Biochemist: How does a nanobody grip a surface that mixes exposed hydrocarbon with charges of both signs? That is the problem at this site on a cupin type-2 domain-containing protein from Candidatus Edwardsbacteria.

The target sequence is MVTIETLDFNTAEKARKGVFSQPQALVNYLHLKQGQEVPKHLANADMVYLIVLQGEGVFNFEEKDHVMKHGQLAAVTRGTPMHITNQRPEDLGFLVIKTPNPEIE

The starting nanobody is QVQLVESGGGLVQPGGSLRLSCVDSRSIFSRYDMNWYRQAPGKERELVAALLSDGLLFYADSVKGRFTISRDNAKNTVYLQMRDLKPEDTAVYYCNLLRSGEDGLGPWGQGTQVTVSS

Modelled complex:
């Protein structure tokens, strides 16, 4: 089975969109406007991949800031503290891919 | 649902103790990651403690050794035991039960106020 999804990069507020959810992987799209954040939390899947699709964000992993922009991606293991902010006027859009899916038993 | 209810806050003297509670009725409670955040006036919300579903623990440096997060799966309750409280611990405390880290985007509950003053 093939499922194709299109992301809408034009949102009025901070947004989270579930893109795909199977036992093998959870794929979410997150959209942050200037000054918005994903509050500090721990990575909750064996692997969490973060892929920047649009804009530039500050991705803090383990108390270290990484400026990540379009075309960059990170791989993060379970229990890693992370905090994501958009300090730029341009919107930040990125995928969060979790394997295995932590929302499905 | 977003039916998390925080309780147990109050006014306490420096050096005192409080135990915060957060209750949720979902049947798979033991599968969720448990987080406590706090927010003082004029400050950003900060992660204070976390307990992942596999038992992995996190504490902010400012509370290590003084705060303990725990859960009681039979009561669908997560606790934050706070000991040796300091004026700097004054804040509204929020719990969040997460299946995904992005759940921390909100909505947030009302929280419970902790005030430490002499």
């Amino acid at each position: 089975m093939v499922t194709i999804e299109t992301l809408d990069f034009n949102t009025a507020e901070k947004a989270r969109k579930g893109v795909f959810s199977q036992p093998q992987a959870l794929v979410n799209y997150l959209h942050l406007k200037q000054g918005q954040e994903v509050p500090k939390h721990l990575a909750n899947a064996d692997m969490v991949y973060l892929i920047v699709l649009q804009g530039e964000g500050v991705f803090n992993f383990e108390e270290k800031d990484h400026v990540m922009k379009h075309g960059q991606l990170a791989a993060v293991t379970r229990g890693t503290p992370m905090h994501i902010t958009n300090q730029r006027p341009e919107d930040l859009g990125f995928l969060v891919i979790k394997t295995p899916n932590p929302e499905i038993e | 649902q977003v039916q998390l209810v925080e309780s147990g806050g109050g006014l306490v003297q420096p050096g005192g103790s409080l135990r915060l509670s957060c209750v949720d009725s979902r049947s798979i409670f033991s599968r969720y990651d448990m987080n406590w955040y706090r927010q003082a006036p004029g400050k950003e919300r900060e992660l204070v403690a976390a307990l992942l579903s596999d038992g992995l623990l996190f504490y902010a440096d400012s509370v290590k050794g003084r705060f303990t997060i725990s859960r009681d799966n039979a009561k669908n309750t997560v606790y934050l035991q706070m000991r040796d409280l300091k004026p700097e611990d004054t804040a509204v405390y929020y719990c969040n039960l997460l299946r995904s880290g992005e759940d921390g985007l909100g909505p947030w509950g009302q929280g419970t106020q902790v005030t430490v003053s002499s």

Structural biologist: It has to cover nonpolar patches without stranding the charges beside them. Every structure and binding effect here is computed, not measured. Numbering runs sequentially along each chain, with no antibody scheme.

At the start, the binder's CDR2 lies over target L42, R78, G79 and P81, and its framework meets target K40. CDR1 reaches target N44 and E105, while CDR3 extends to target K14, R16, L30, V38 and E103.

Biochemist: The first step is G101->Y, in CDR3. What happens?

Structural biologist: Predicted binding is improved, making this the incumbent. The glycine only grazes target N44 and K98, and the tyrosine has no steady contact in this model, but neighbouring binder S100 gains a hydrogen bond to target E103. The benefit may be indirect, with a less flexible residue settling the loop.

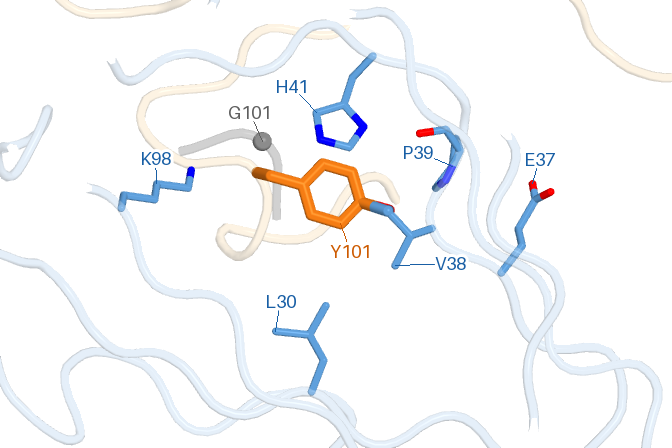
G101->Y near target V38, H41 and K98, with the old side chain gray, the new one orange and target residues blue. Each close-up shows one of several predicted models, with close polar atoms joined by dashes; the text counts only contacts that most of the models share.

Biochemist: What about L52->K + F58->N in CDR2, together with L105->R in CDR3?

Structural biologist: That scores far below the incumbent, with no reliable pose. Binder L52 and F58 normally cover target L42, with F58 also on P81, while binder L105 just brushes target P39. Making them polar plausibly spoils a nonpolar contact, though no single change can be blamed.

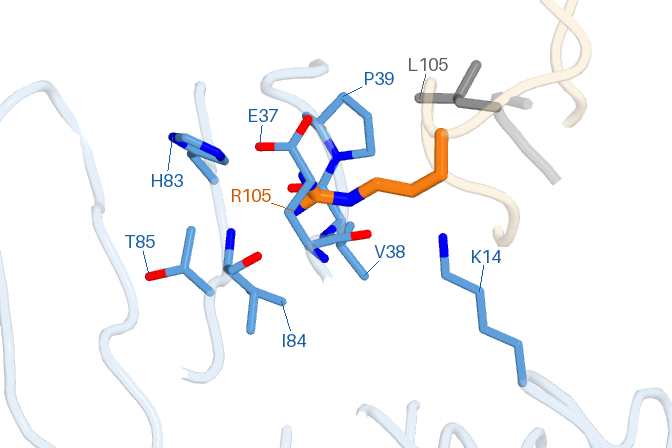
L105->R, laid onto the earlier pose, near target K14, E37, V38 and P39.

Biochemist: And D33->L, in CDR1?

Structural biologist: Predicted binding is reduced. The aspartate hydrogen-bonds to target N44, which leucine cannot do. It only skims target H41 and L42, and the pose shifts. A polar bond seems to be traded for very little packing.

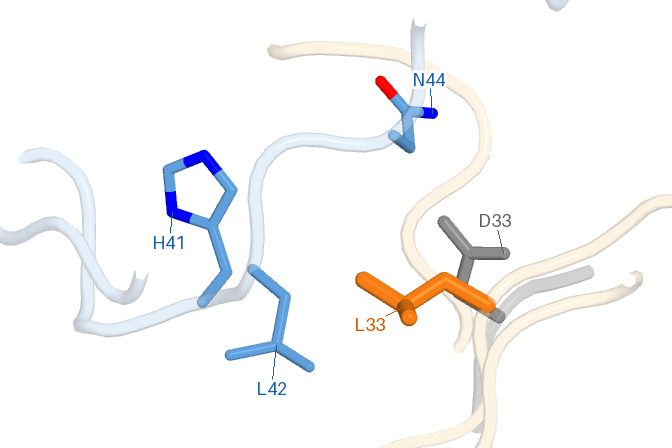
D33->L with target H41, L42 and N44.

Biochemist: How does F58->W fare on its own?

Structural biologist: It scores above the incumbent and is carried forward alongside Y101. Tryptophan keeps the phenylalanine's contacts with target L42 and P81 and also reaches K40. The broader ring probably suits the hydrocarbon stem of that lysine. Binder D54 also gains packing against target R78.

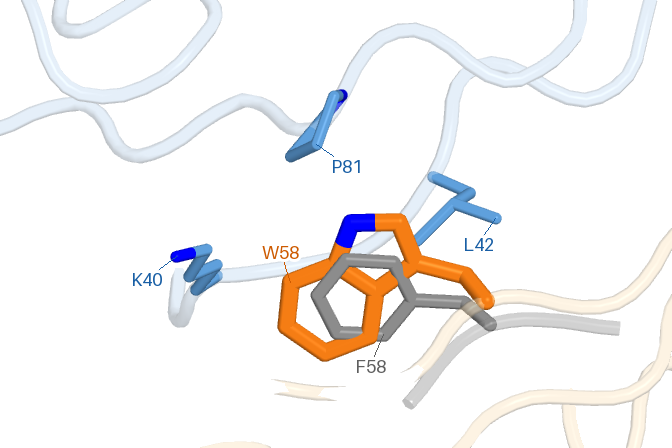
F58->W with target K40, L42 and P81.

Biochemist: Nearby in CDR2, what does L52->F do?

Structural biologist: Predicted binding is sharply reduced. Leucine fits against target L42 and R78, whereas phenylalanine yields no dependable pose. Both are hydrophobic, so I suspect that shape matters and a rigid ring fits poorly.

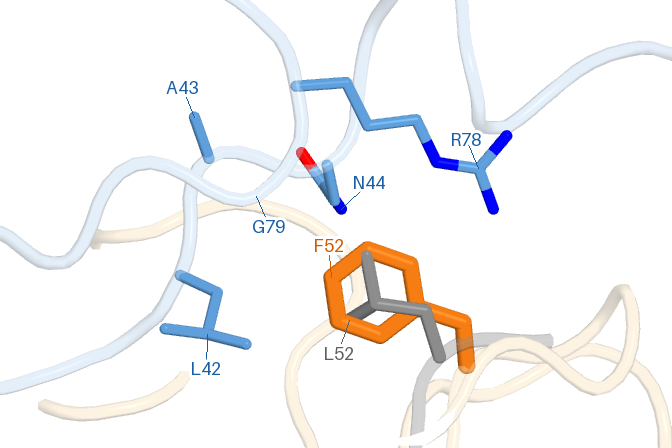
L52->F near target L42, N44 and R78.

Biochemist: Take L52->E + D54->A + R99->H next.

Structural biologist: The combination scores far below the incumbent, and its placement is uncertain. It removes the leucine on target L42, binder D54's salt bridge to target R78, and binder R99's salt bridge to target E103. Any of these losses could contribute.

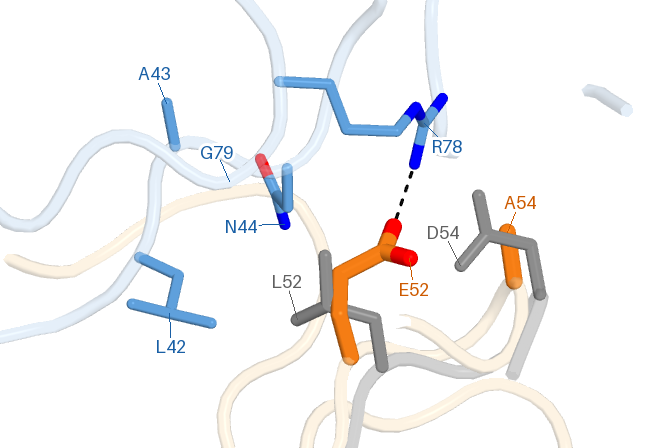
L52->E + D54->A near target L42, R78 and G79.

Biochemist: What of W58->F + Y101->G + G104->V, which restores two starting residues and alters another in CDR3?

Structural biologist: Predicted binding is reduced. Valine packs against target V38, P39 and H41, which glycine hardly reaches. But binder position 58 loses target K40. In the incumbent's model, Y101 packs on target R16 and E103 and bonds through its backbone to R16 and N28, and those contacts go too. The reversions may mask any benefit from valine.

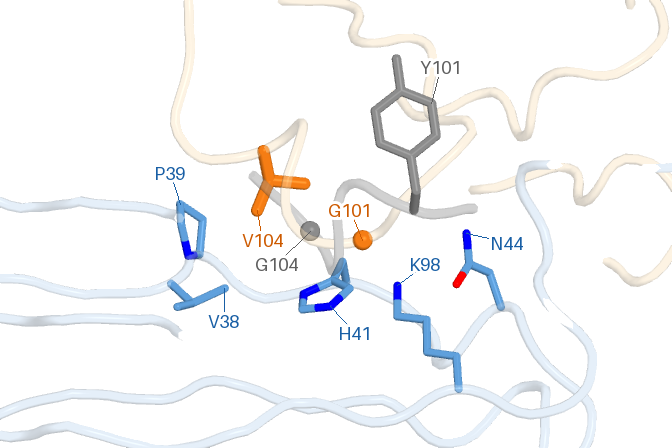
Y101->G + G104->V near target V38, P39, H41 and K98, with the old binder laid onto the new pose.

Biochemist: Suppose the change is Y101->R.

Structural biologist: Predicted binding is essentially unchanged, so tyrosine stays. Arginine retains the backbone hydrogen bonds to target R16 and N28 and the packing on E103. It adds a backbone bond to E103, while binder S100 loses a bond there. Since both residues do better than glycine appears to, loop conformation may matter more than an aromatic ring.

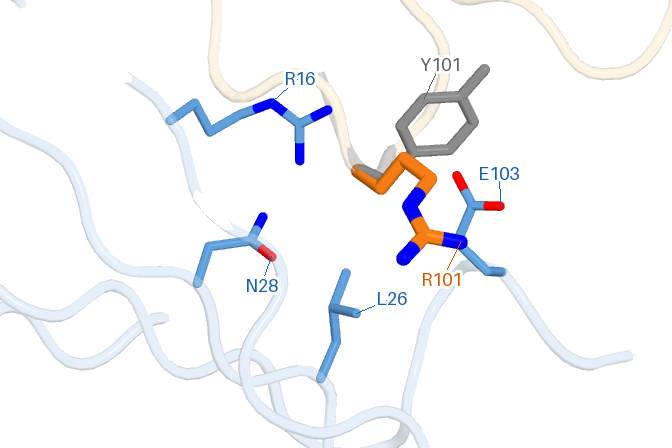
Y101->R with target R16, L26, N28 and E103.

Biochemist: Back in CDR2, how does D54->L compare?

Structural biologist: It scores below the incumbent. Leucine still lies against target R78 but cannot form the salt bridge. The pose shifts, and binder W58 loses target P81. The charge pair may help hold CDR2 in register.

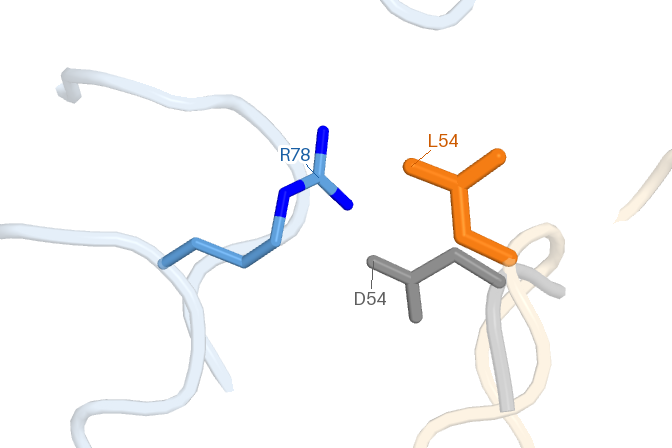
D54->L with target R78.

Biochemist: And L52->R?

Structural biologist: Predicted binding is greatly reduced. Arginine still packs on target L42 and R78, but brings its positive charge close to that of R78. Binder D54 also loses its packing there. Repulsion is a likely contributor, although phenylalanine fares badly here without any charge.

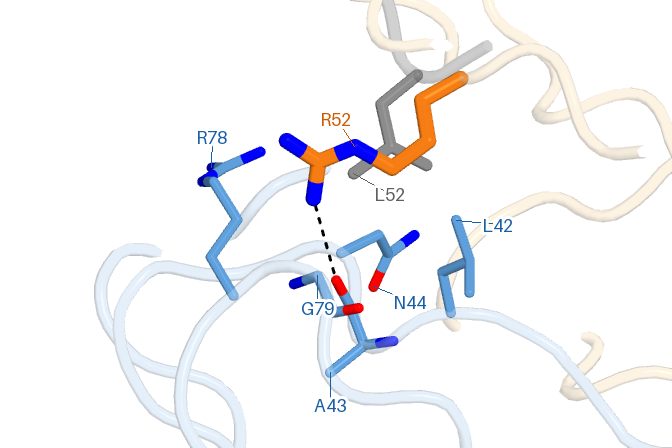
L52->R near target L42, R78 and G79.

Biochemist: What does L52->W give?

Structural biologist: A design that scores far below the incumbent, with no trustworthy pose to inspect. Phenylalanine, arginine and tryptophan are all larger than leucine, so a common explanation could be limited room beside target L42 and R78.

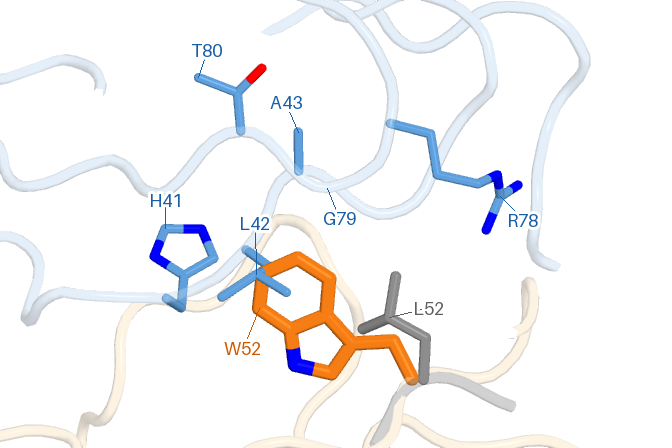
L52->W, laid onto the earlier pose, near target H41, L42, R78 and G79.

Biochemist: Now D54->Y.

Structural biologist: Predicted binding is reduced. Like leucine, tyrosine touches target R78 without pairing with its charge. The pose shifts, separating binder D33 from its bond to target N44 and binder W58 from target P81. Both replacements suggest that packing on this arginine is no substitute for a salt bridge.

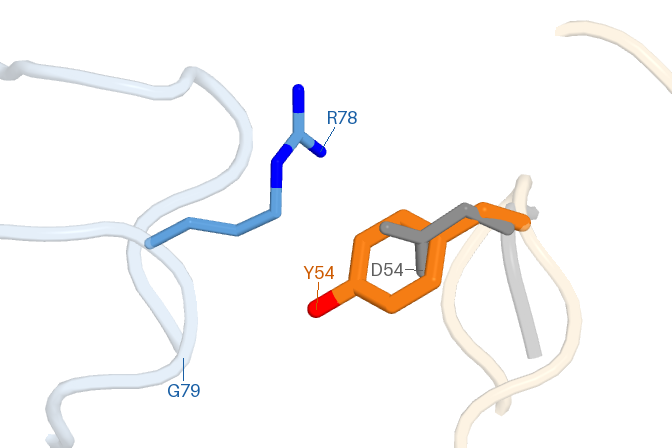
D54->Y with target R78 and G79.

Biochemist: What happens with R99->S + S100->P + G104->L, all in CDR3?

Structural biologist: This scores above the incumbent and replaces it. Serine gives up the salt bridge to target E103 and only grazes N44. Proline also drops contacts with E103, but keeps the backbone bond to target K98 and the packing on P102. Leucine packs on target K14 and V38, which binder L105 releases, and binder Y101 gains target K17, G18 and L26.

A stiffer loop with rearranged packing could explain the gain, but the credit belongs to the three changes together.

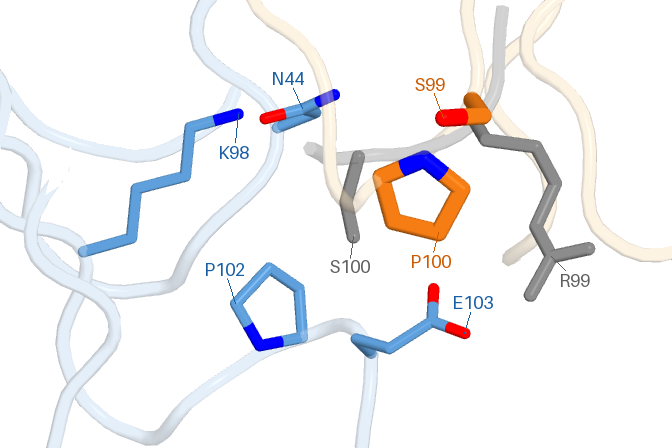
R99->S + S100->P near target N44, K98, P102 and E103.

Biochemist: What is the effect of I28->N, in CDR1?

Structural biologist: Predicted binding is about the same, and the change is not kept. Neither side chain makes lasting contact with the target, which probably explains why polarity matters so little here.

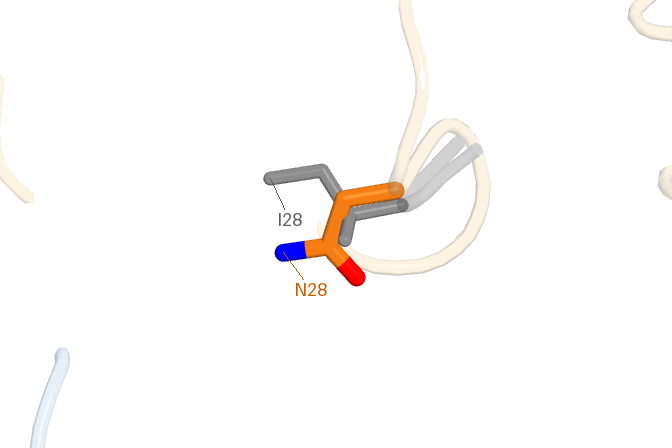
I28->N, with no target residue close enough to be drawn.

Biochemist: And reversing a charge in CDR3, with D103->R?

Structural biologist: It scores far below the incumbent. The aspartate now hydrogen-bonds to target N28, packs on L30 and V96, and forms a salt bridge with K98. Arginine abandons all of these for packing on target R16, and the pose shifts. A long, positive side chain seems ill suited to a niche where a short acid meets a lysine.

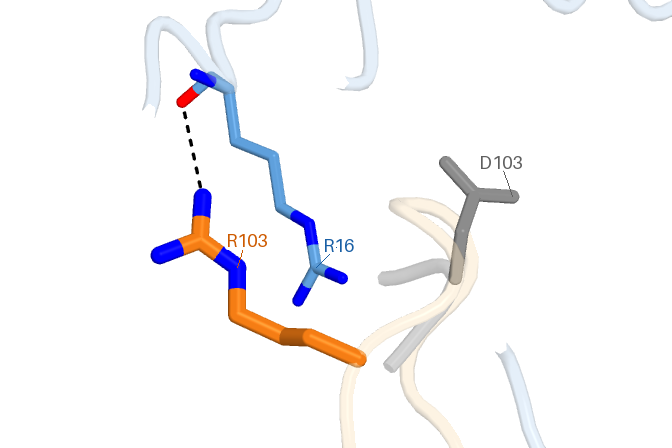
D103->R with target R16, the old binder laid onto the new pose.

Biochemist: How about S99->L?

Structural biologist: Predicted binding is reduced. Both residues make only glancing contact with target N44, so local contacts don't explain it. Further along, binder Y101 loses target K17 and G18, and binder E102 loses its packing on K17. Leucine may disturb the shape of the loop.

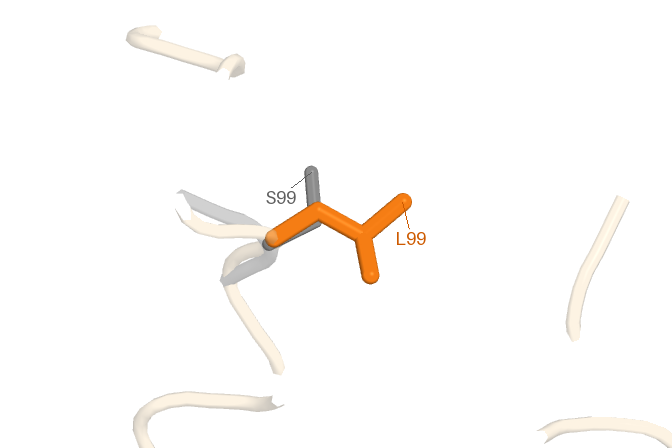
S99->L, with no target residue close enough to be drawn.

Biochemist: Consider D54->V + P100->T + D103->E.

Structural biologist: That set scores below the incumbent. Valine touches target R78 without the salt bridge, and threonine loses proline's contacts with target K98 and P102. Glutamate keeps the charge of binder D103 but finds no steady partner. The pose shifts, and binder Y101 leaves target K17, G18 and L26. The extra length of glutamate may matter, but its effect is not isolated.

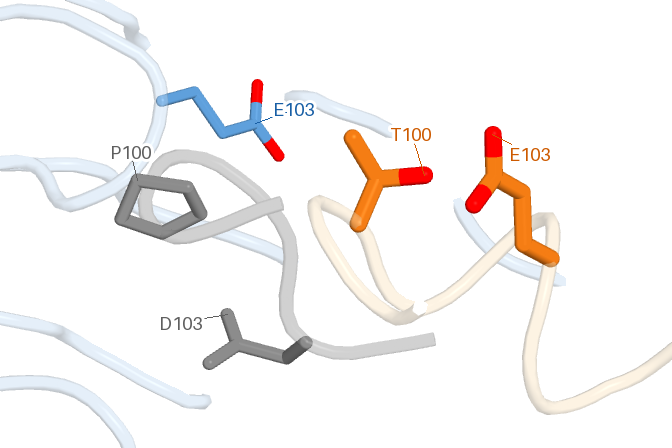
P100->T + D103->E with target E103, the old binder laid onto the new pose.

Biochemist: Which design comes out best overall?

Structural biologist: The one carrying F58->W + R99->S + S100->P + G101->Y + G104->L. It scores far above the start, and its interface is predicted with confidence.

Its sequence is QVQLVESGGGLVQPGGSLRLSCVDSRSIFSRYDMNWYRQAPGKERELVAALLSDGLLWYADSVKGRFTISRDNAKNTVYLQMRDLKPEDTAVYYCNLLSPYEDLLGPWGQGTQVTVSS

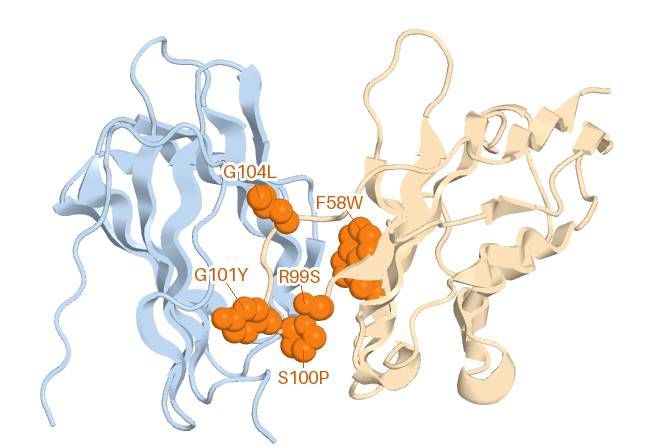
The final complex, with the target pale blue, the binder pale orange and side chains that differ from the start as orange spheres.

Biochemist: So what does this target want from a binder?

Structural biologist: The predictions favor a closely fitted nonpolar cover over target L42, edged with polar partners. In CDR2, that means leucine at binder position 52 and a broad aromatic at 58, spanning target K40, L42 and P81. Binder D54 supplies the acid for target R78, and D33 in CDR1 the hydrogen bond to target N44. Framework Y37 and L47 also meet target K40, though they are not varied here.

In CDR3, they favor a short acid at binder position 103, facing target N28 and K98. Tyrosine suits binder position 101, with arginine comparable in the earlier loop. Binder S99, P100 and L104 are favored as a set, with the leucine on target K14 and V38.

They argue against larger or charged residues at binder position 52, hydrophobic replacements for D33 or D54, leucine at 99, and a positive charge at 103. Added bulk appears useful where it extends a contact while leaving those polar pairings intact.